A phenylalanine on a strand, with other aromatic rings nearby, marks this site on the target, a putative restriction endonuclease domain-containing protein from Cyanophyceae. A 66-residue minibinder meets it with two helices. All structures and outcomes here are computed predictions, not measurements, and real binding may differ.

Target: MEGKHSTIQTELSAALNVALKPQKTARAFSELRCTFGGRSTVPDVTVFTWDRIPRDEDGAIADSFEVAPNWTIEILSPEQSQTRVTKNILHCLDNGTKLGWLIDPGERSLFAYYPQQQFAFFEDANDVLPVPDFASSFQLTLGELFGWLME

Starting binder: MSENQKKVEEYKVELPEIADIMLELLPKIAETGSQDYLEAFVEARQLYSEVEKKKREAEAKVAAEQ

Backbone model:
Amino acid sequence: MEGKHSTIQTELSAALNVALKPQKTARAFSELRCTFGGRSTVPDVTVFTWDRIPRDEDGAIADSFEVAPNWTIEILSPEQSQTRVTKNILHCLDNGTKLGWLIDPGERSLFAYYPQQQFAFFEDANDVLPVPDFASSFQLTLGELFGWLME
Amino acid sequence: MSENQKKVEEYKVELPEIADIMLELLPKIAETGSQDYLEAFVEARQLYSEVEKKKREAEAKVAAEQ
């Protein structure tokens, strides 16, 4: 596993949970298998609003997630199929996901994908990254995201 | 205009053209599920990133020229 990929995945998951869990707005999951629309994906980071997290009868988080995440996040690595990663993001958006991030550590850039075949590209360190409406309290610049690699 | 500034201006024209191709391909992928359109989209995205990088490099050289 690559250090850049692991660093960003870990730091982003932690930052999202610090920002969103205390108010029970949402929480982030790493490497969560999600099965919907006839296939499974395992995004690097997923974010689910509290009401969409499946739970067992005792209230514990269920093992099976059979719904699309509200927000899907993929981090490119040199050995990943870029076609497969892109297909997974588009599959999420076709099934109710509101935002997909494709983070490129090699180019220090981010593509954001939206429903209805929209996208935006971010490459300036001062760019404030787009988040879903429910996560508006979470603010992160592209420079801060890649700054985690320098710590 | 310096050679590096000419490159910056060329890249500024190319980037919207590549983005338009990407925007055209997205609904075709959604409509057909075509692997060929998906591959074309990924290639266009990679080209967009490469041209953006070249634009940044040329801009840095322009700044160095004062």

Each mutant is compared with the parent, the best design so far. Every swap is in the binder, and residues numbered above 66 belong to the target.

## Mutant 1

Q: Binder Arg45 hydrogen-bonds to target Gln82, Thr86 and Tyr113 and rests against Leu102 and Phe111, while Lys53 grazes Glu107. True or false: R45L/K53L is predicted to bind less tightly than the parent.

A: True, far less, and the model cannot place it reliably. Losing arginine's hydrogen bonds is the likely cause, though the two swaps are not separated.

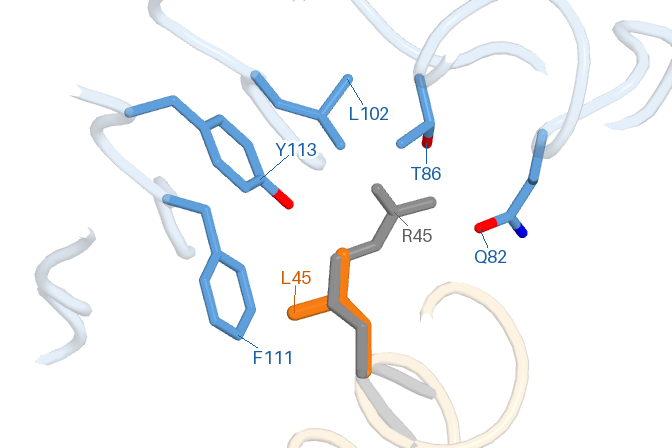
R45L laid onto the parent's pose, with the old side chain gray, the new one orange and target Gln82, Thr86, Leu102, Phe111 and Tyr113 blue. Dashes in these pictures mark polar contacts in a single prediction; the text goes by what most predictions agree on, which may be fewer bonds.

## Mutant 2

Q: Binder Tyr48 lies against target Phe111 and Phe121. Does Y48N improve predicted binding?

A: No, it makes it worse. No dependable pose emerges, but small, polar asparagine probably cannot cover these phenylalanines as a ring can.

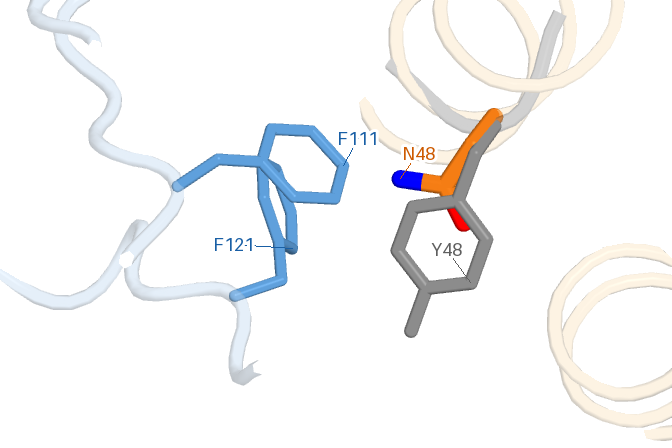
Y48N beside target Phe111 and Phe121.

## Mutant 3

Q: Leu26, on the binder's first helix, touches target Leu90 and Gln117. What is the expected consequence of L26N?

A: Reduced predicted binding. The placement is uncertain, though an amide is presumably a poor partner for hydrophobic Leu90.

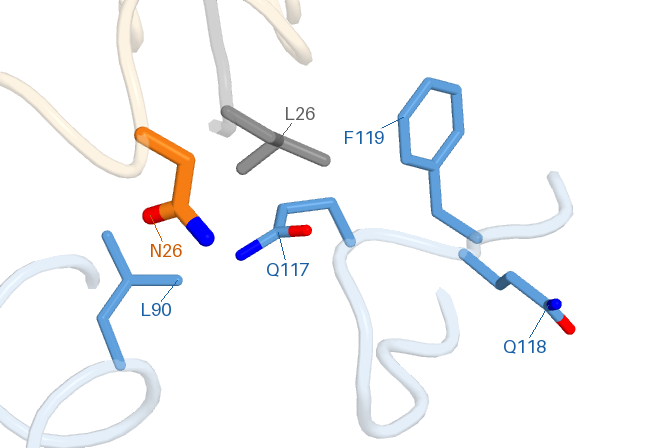
L26N with target Leu90, Gln117, Gln118 and Phe119.

## Mutant 4

Q: Leu38, on the binder's second helix, sits against Thr83, Thr86 and Lys87 of a target helix. How does L38E affect the computed favourability of binding?

A: It goes down sharply, leaving no trustworthy pose. Burying a carboxylate probably costs more than nearby Lys87 could repay.

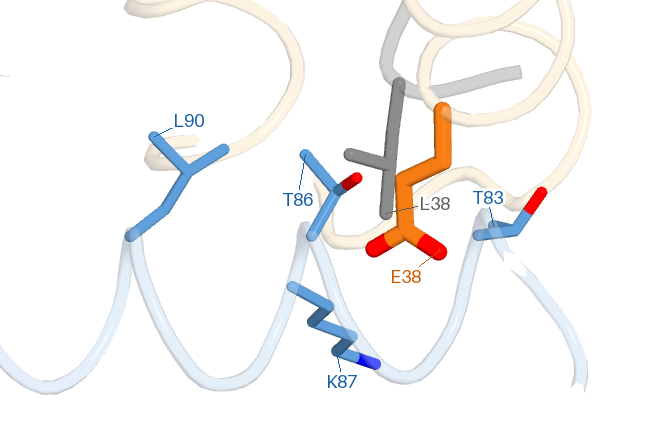
L38E with target Thr83, Thr86, Lys87 and Leu90.

## Mutant 5

Q: Binder Glu52 touches target Phe121 and lies near Glu123. Would E52A be expected to lose grip on the target?

A: No, its predicted grip tightens greatly, and it becomes the parent. Ala52 still touches Phe121. The gain plausibly comes from removing repulsion between the glutamates, from a smaller side chain fitting better, or both.

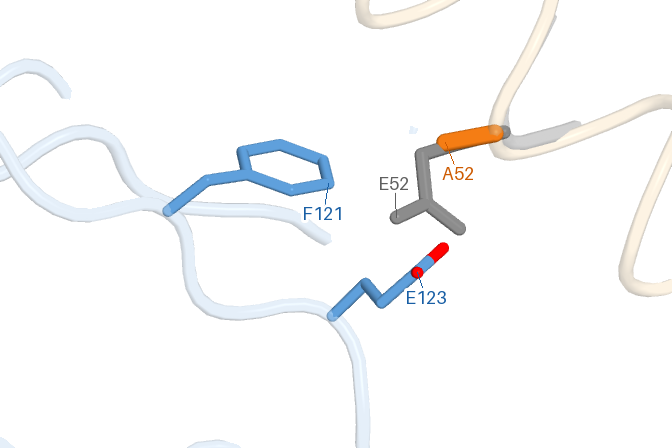
E52A beside target Phe121 and Glu123.

## Mutant 6

Q: On the first helix, binder Leu23 leans on target Phe119. Compared with the parent, does L23W have improved predicted binding?

A: No, it declines steeply. Trp23 reaches Gln118 as well as Phe119, and contacts appear between Leu26 and Phe119, Ala30 and Gln117, and Gln46 and Gln82. However, Pro27 leaves Gln117 and Ile29 leaves Leu90, suggesting that the bulky ring shifts the helix out of its seat.

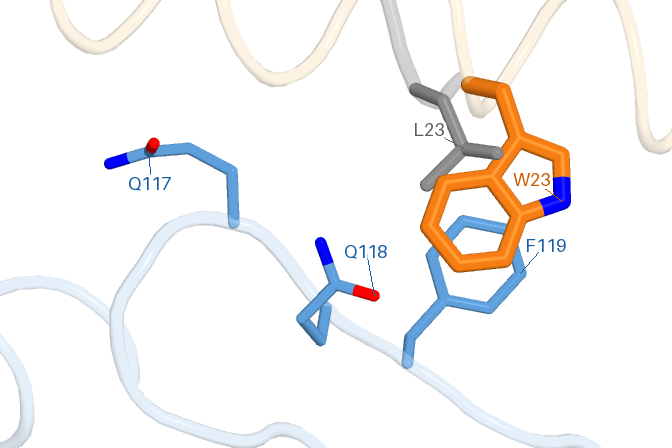
L23W with target Gln117, Gln118 and Phe119.

## Mutant 7

Q: Binder Glu39 only brushes target Thr83. True or false: E39Y is predicted to bind less tightly than the parent.

A: True. Tyr39 is just as marginal against Thr83, while binder Gln46 gains contact with Gln82. These contacts do not explain the decline.

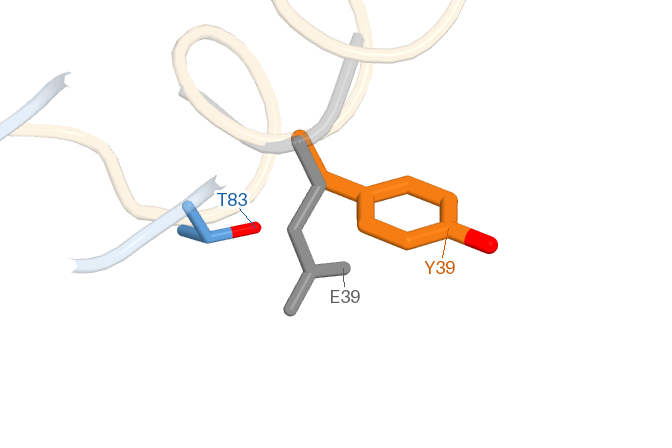
E39Y beside target Thr83.

## Mutant 8

Q: Binder Ala52 rests on target Phe121. Does A52R improve modelled binding?

A: No, it makes it much worse, although Arg52 touches Phe121 and forms a salt bridge with Glu123. Since alanine beats both glutamate and arginine, small size seems to matter more here than complementary charge.

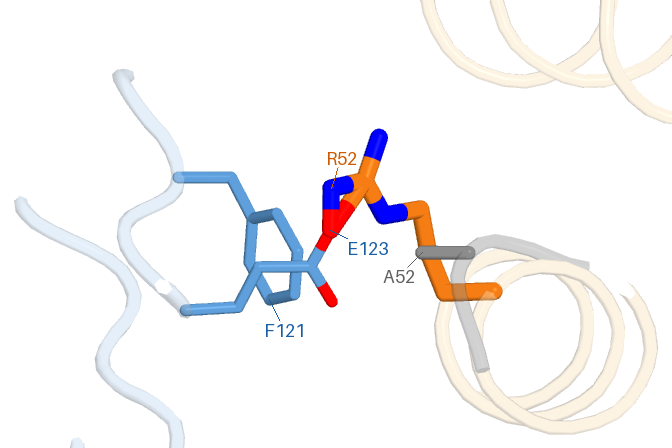
A52R beside target Phe121 and Glu123.

## Mutant 9

Q: Binder Tyr11 has no consistent target contact, and Leu23 meets Phe119. What is the expected consequence of Y11A/L23N?

A: Greatly reduced predicted binding. Ala11 stays clear of the target and Asn23 still meets Phe119, but binder Arg56 stops resting against Glu123. Asparagine may suit the ring poorly, or losing Tyr11 may unsettle the binder's fold; the pair cannot tell us which.

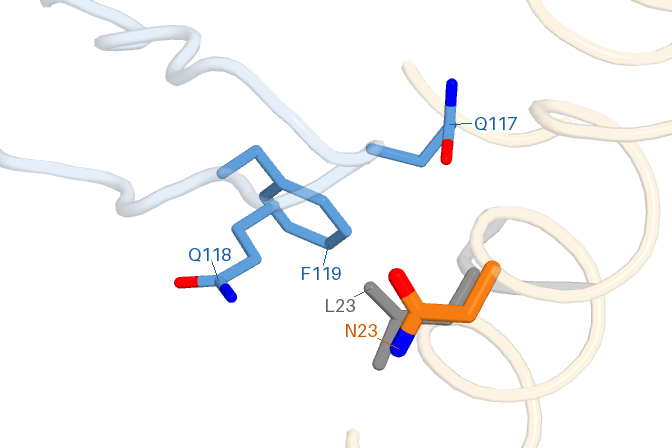
L23N with target Gln117, Gln118 and Phe119.

## Mutant 10

Q: Binder Met22 reaches from the first helix to target Phe111 and Phe119. How does M22V affect the computed favourability of binding?

A: It drops a long way, and the binder finds no reliable position. Short, branched valine probably cannot span both rings as flexible methionine does, and it is less at home in a helix.

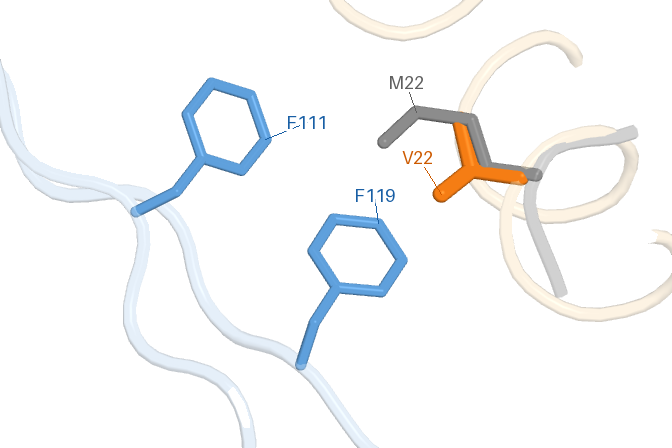
M22V beside target Phe111 and Phe119.

## Mutant 11

Q: Binder Ala30 skims target Gln117, and Tyr48 covers Phe111 and Phe121. Would A30K/Y48F be expected to lose grip?

A: No, its predicted grip tightens, and both swaps pass into the parent. Lys30 forms a salt bridge with target Asp94, while Phe48 keeps both aromatic contacts without a hydroxyl. The new charge pair, the less polar ring or both could be responsible.

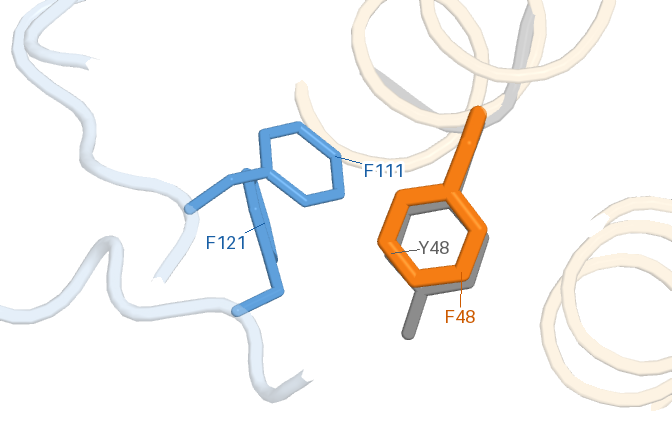
Y48F beside target Phe111 and Phe121.

## Mutant 12

Q: Binder Val42 contacts target Gln82, Thr83 and Thr86. Arg45 hydrogen-bonds to Gln82, Thr86 and Tyr113 and touches Leu102 and Phe111. Compared with the parent, does V42M/R45S have improved predicted binding?

A: No, it declines heavily. Met42 keeps valine's partners, but Ser45 retains only Phe111. Elsewhere, Leu38 loses Thr86 and Lys53 gains a salt bridge with Glu107. Serine is probably too short to replace arginine's network, though methionine may share the blame.

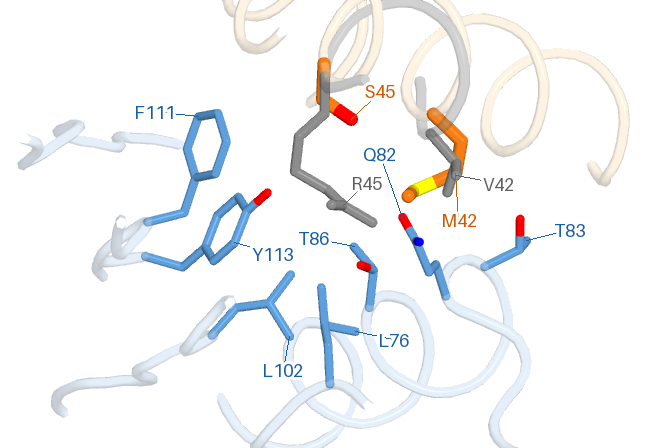
V42M/R45S with target Leu76, Gln82, Thr83, Thr86, Leu102, Phe111 and Tyr113.

## Mutant 13

Q: Binder Phe48, within the second helix, presses on target Phe111 and Phe121. True or false: F48P is predicted to bind less tightly than the parent.

A: True, by a wide margin, and its pose is unresolved. Proline removes the aromatic ring and likely also distorts the helix, since it cannot donate a backbone hydrogen bond.

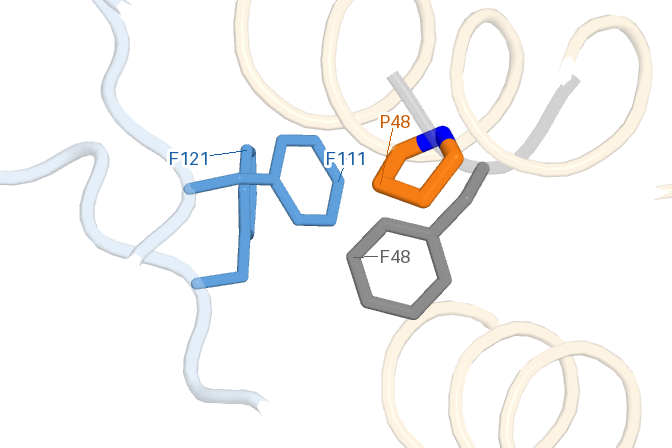
F48P beside target Phe111 and Phe121.

## Mutant 14

Q: Binder Lys53 scarcely reaches Glu107 in a target loop. Does K53R improve predicted binding?

A: Yes, and this mutant becomes the parent. Arg53 lies against Glu107 and forms a salt bridge with it, although Arg45 loses its hydrogen bond to Tyr113. The charge is unchanged, so arginine's longer reach and broader tip probably explain the gain.

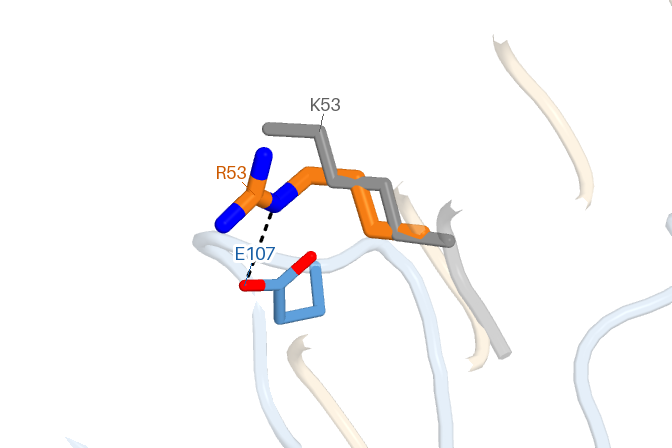
K53R beside target Glu107.

## Mutant 15

Q: Binder Gln35 makes glancing contact with target Thr83 and Lys87. What is the expected consequence of Q35L?

A: Essentially unaltered predicted binding, so the parent stays. Leu35 merely grazes Thr83, and apparently lies too near the edge to bury much hydrophobic surface.

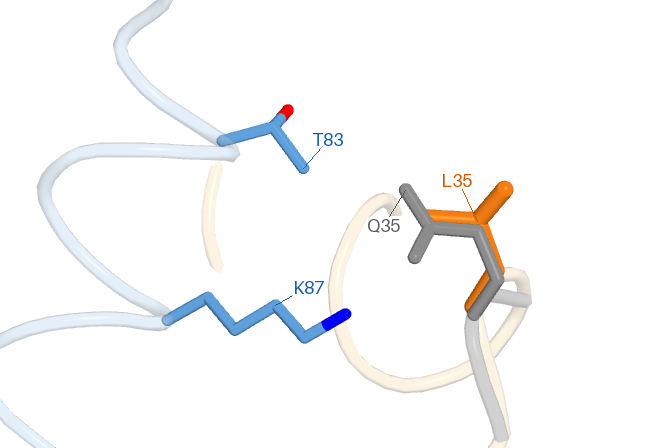
Q35L beside target Thr83 and Lys87.

## Mutant 16

Q: Binder Met22 touches target Phe111 and Phe119, and Arg53 pairs with Glu107. How does M22V/R53H affect the computed favourability of binding?

A: It falls greatly, with no convincing pose. M22V was already damaging alone and may be enough to explain this. Histidine, mostly uncharged, could also forfeit the salt bridge.

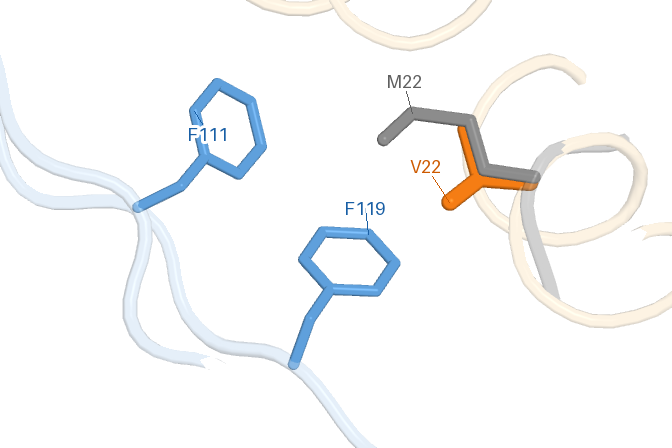
M22V with target Phe111 and Phe119.

## Mutant 17

Q: Binder Val42 now sits against target Gln82 and Thr86, while Arg53 bridges to Glu107. Would V42F/R53A be expected to lose grip?

A: Yes, its predicted grip loosens greatly, and the model cannot settle its placement. Phenylalanine may crowd the target helix, and alanine cannot make a salt bridge, but their separate costs are unknown.

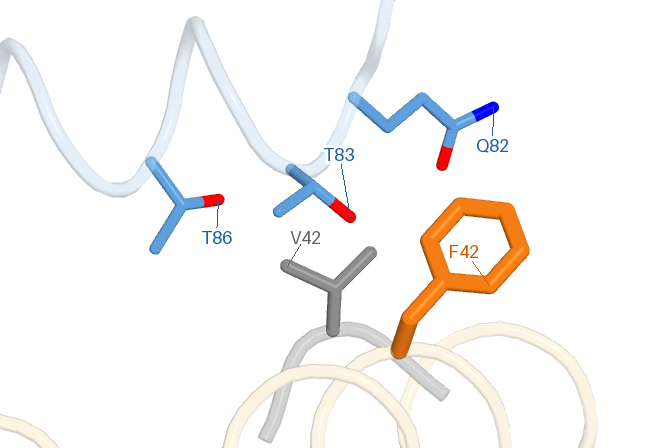
V42F with target Gln82, Thr83 and Thr86.

## Mutant 18

Q: Binder Arg53 holds its salt bridge with target Glu107. Compared with the parent, does R53N have improved predicted binding?

A: No, it declines. Asn53 hardly reaches Glu107, and binder Gln46 no longer rests against Gln82. This single swap supports the idea that position 53 benefits from length and positive charge.

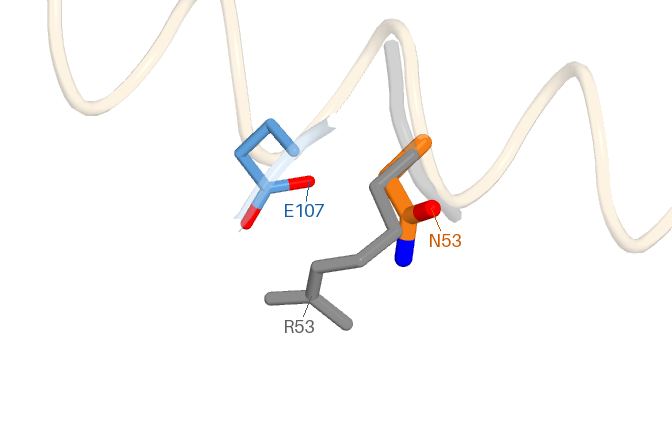
R53N beside target Glu107.

## The design and the site

The best design is mutant 14, which carries A30K/Y48F/E52A/K53R. Its interface is confidently modelled, and it is predicted to bind far better than the start.

Final binder: MSENQKKVEEYKVELPEIADIMLELLPKIKETGSQDYLEAFVEARQLFSEVARKKREAEAKVAAEQ

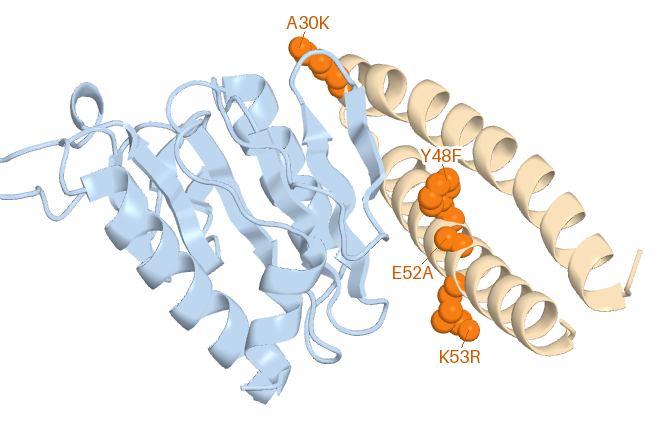
The final complex, with the target pale blue, the binder pale orange and side chains that differ from the start as orange spheres.

The predictions favor a closely fitted hydrophobic centre. Binder Met22, Leu23 and an aromatic ring at 48 cover target Phe111, Phe119 and Phe121, while Leu26 and Leu38 lie along the target helix. Val42 and the hydrogen-bonding Arg45 also look worth keeping, though they were changed only in paired swaps.

Around that centre, the predictions favor small alanine at binder position 52 and arginine at 53, facing target Glu107. Lys30 opposite Asp94 may help too, and Arg56 bridges to Glu107 and Glu123 in the final model. They disfavor polar or charged replacements for the central hydrophobic residues, valine at 22, tryptophan at 23, tyrosine at 39, proline at 48, and long side chains of either charge at 52.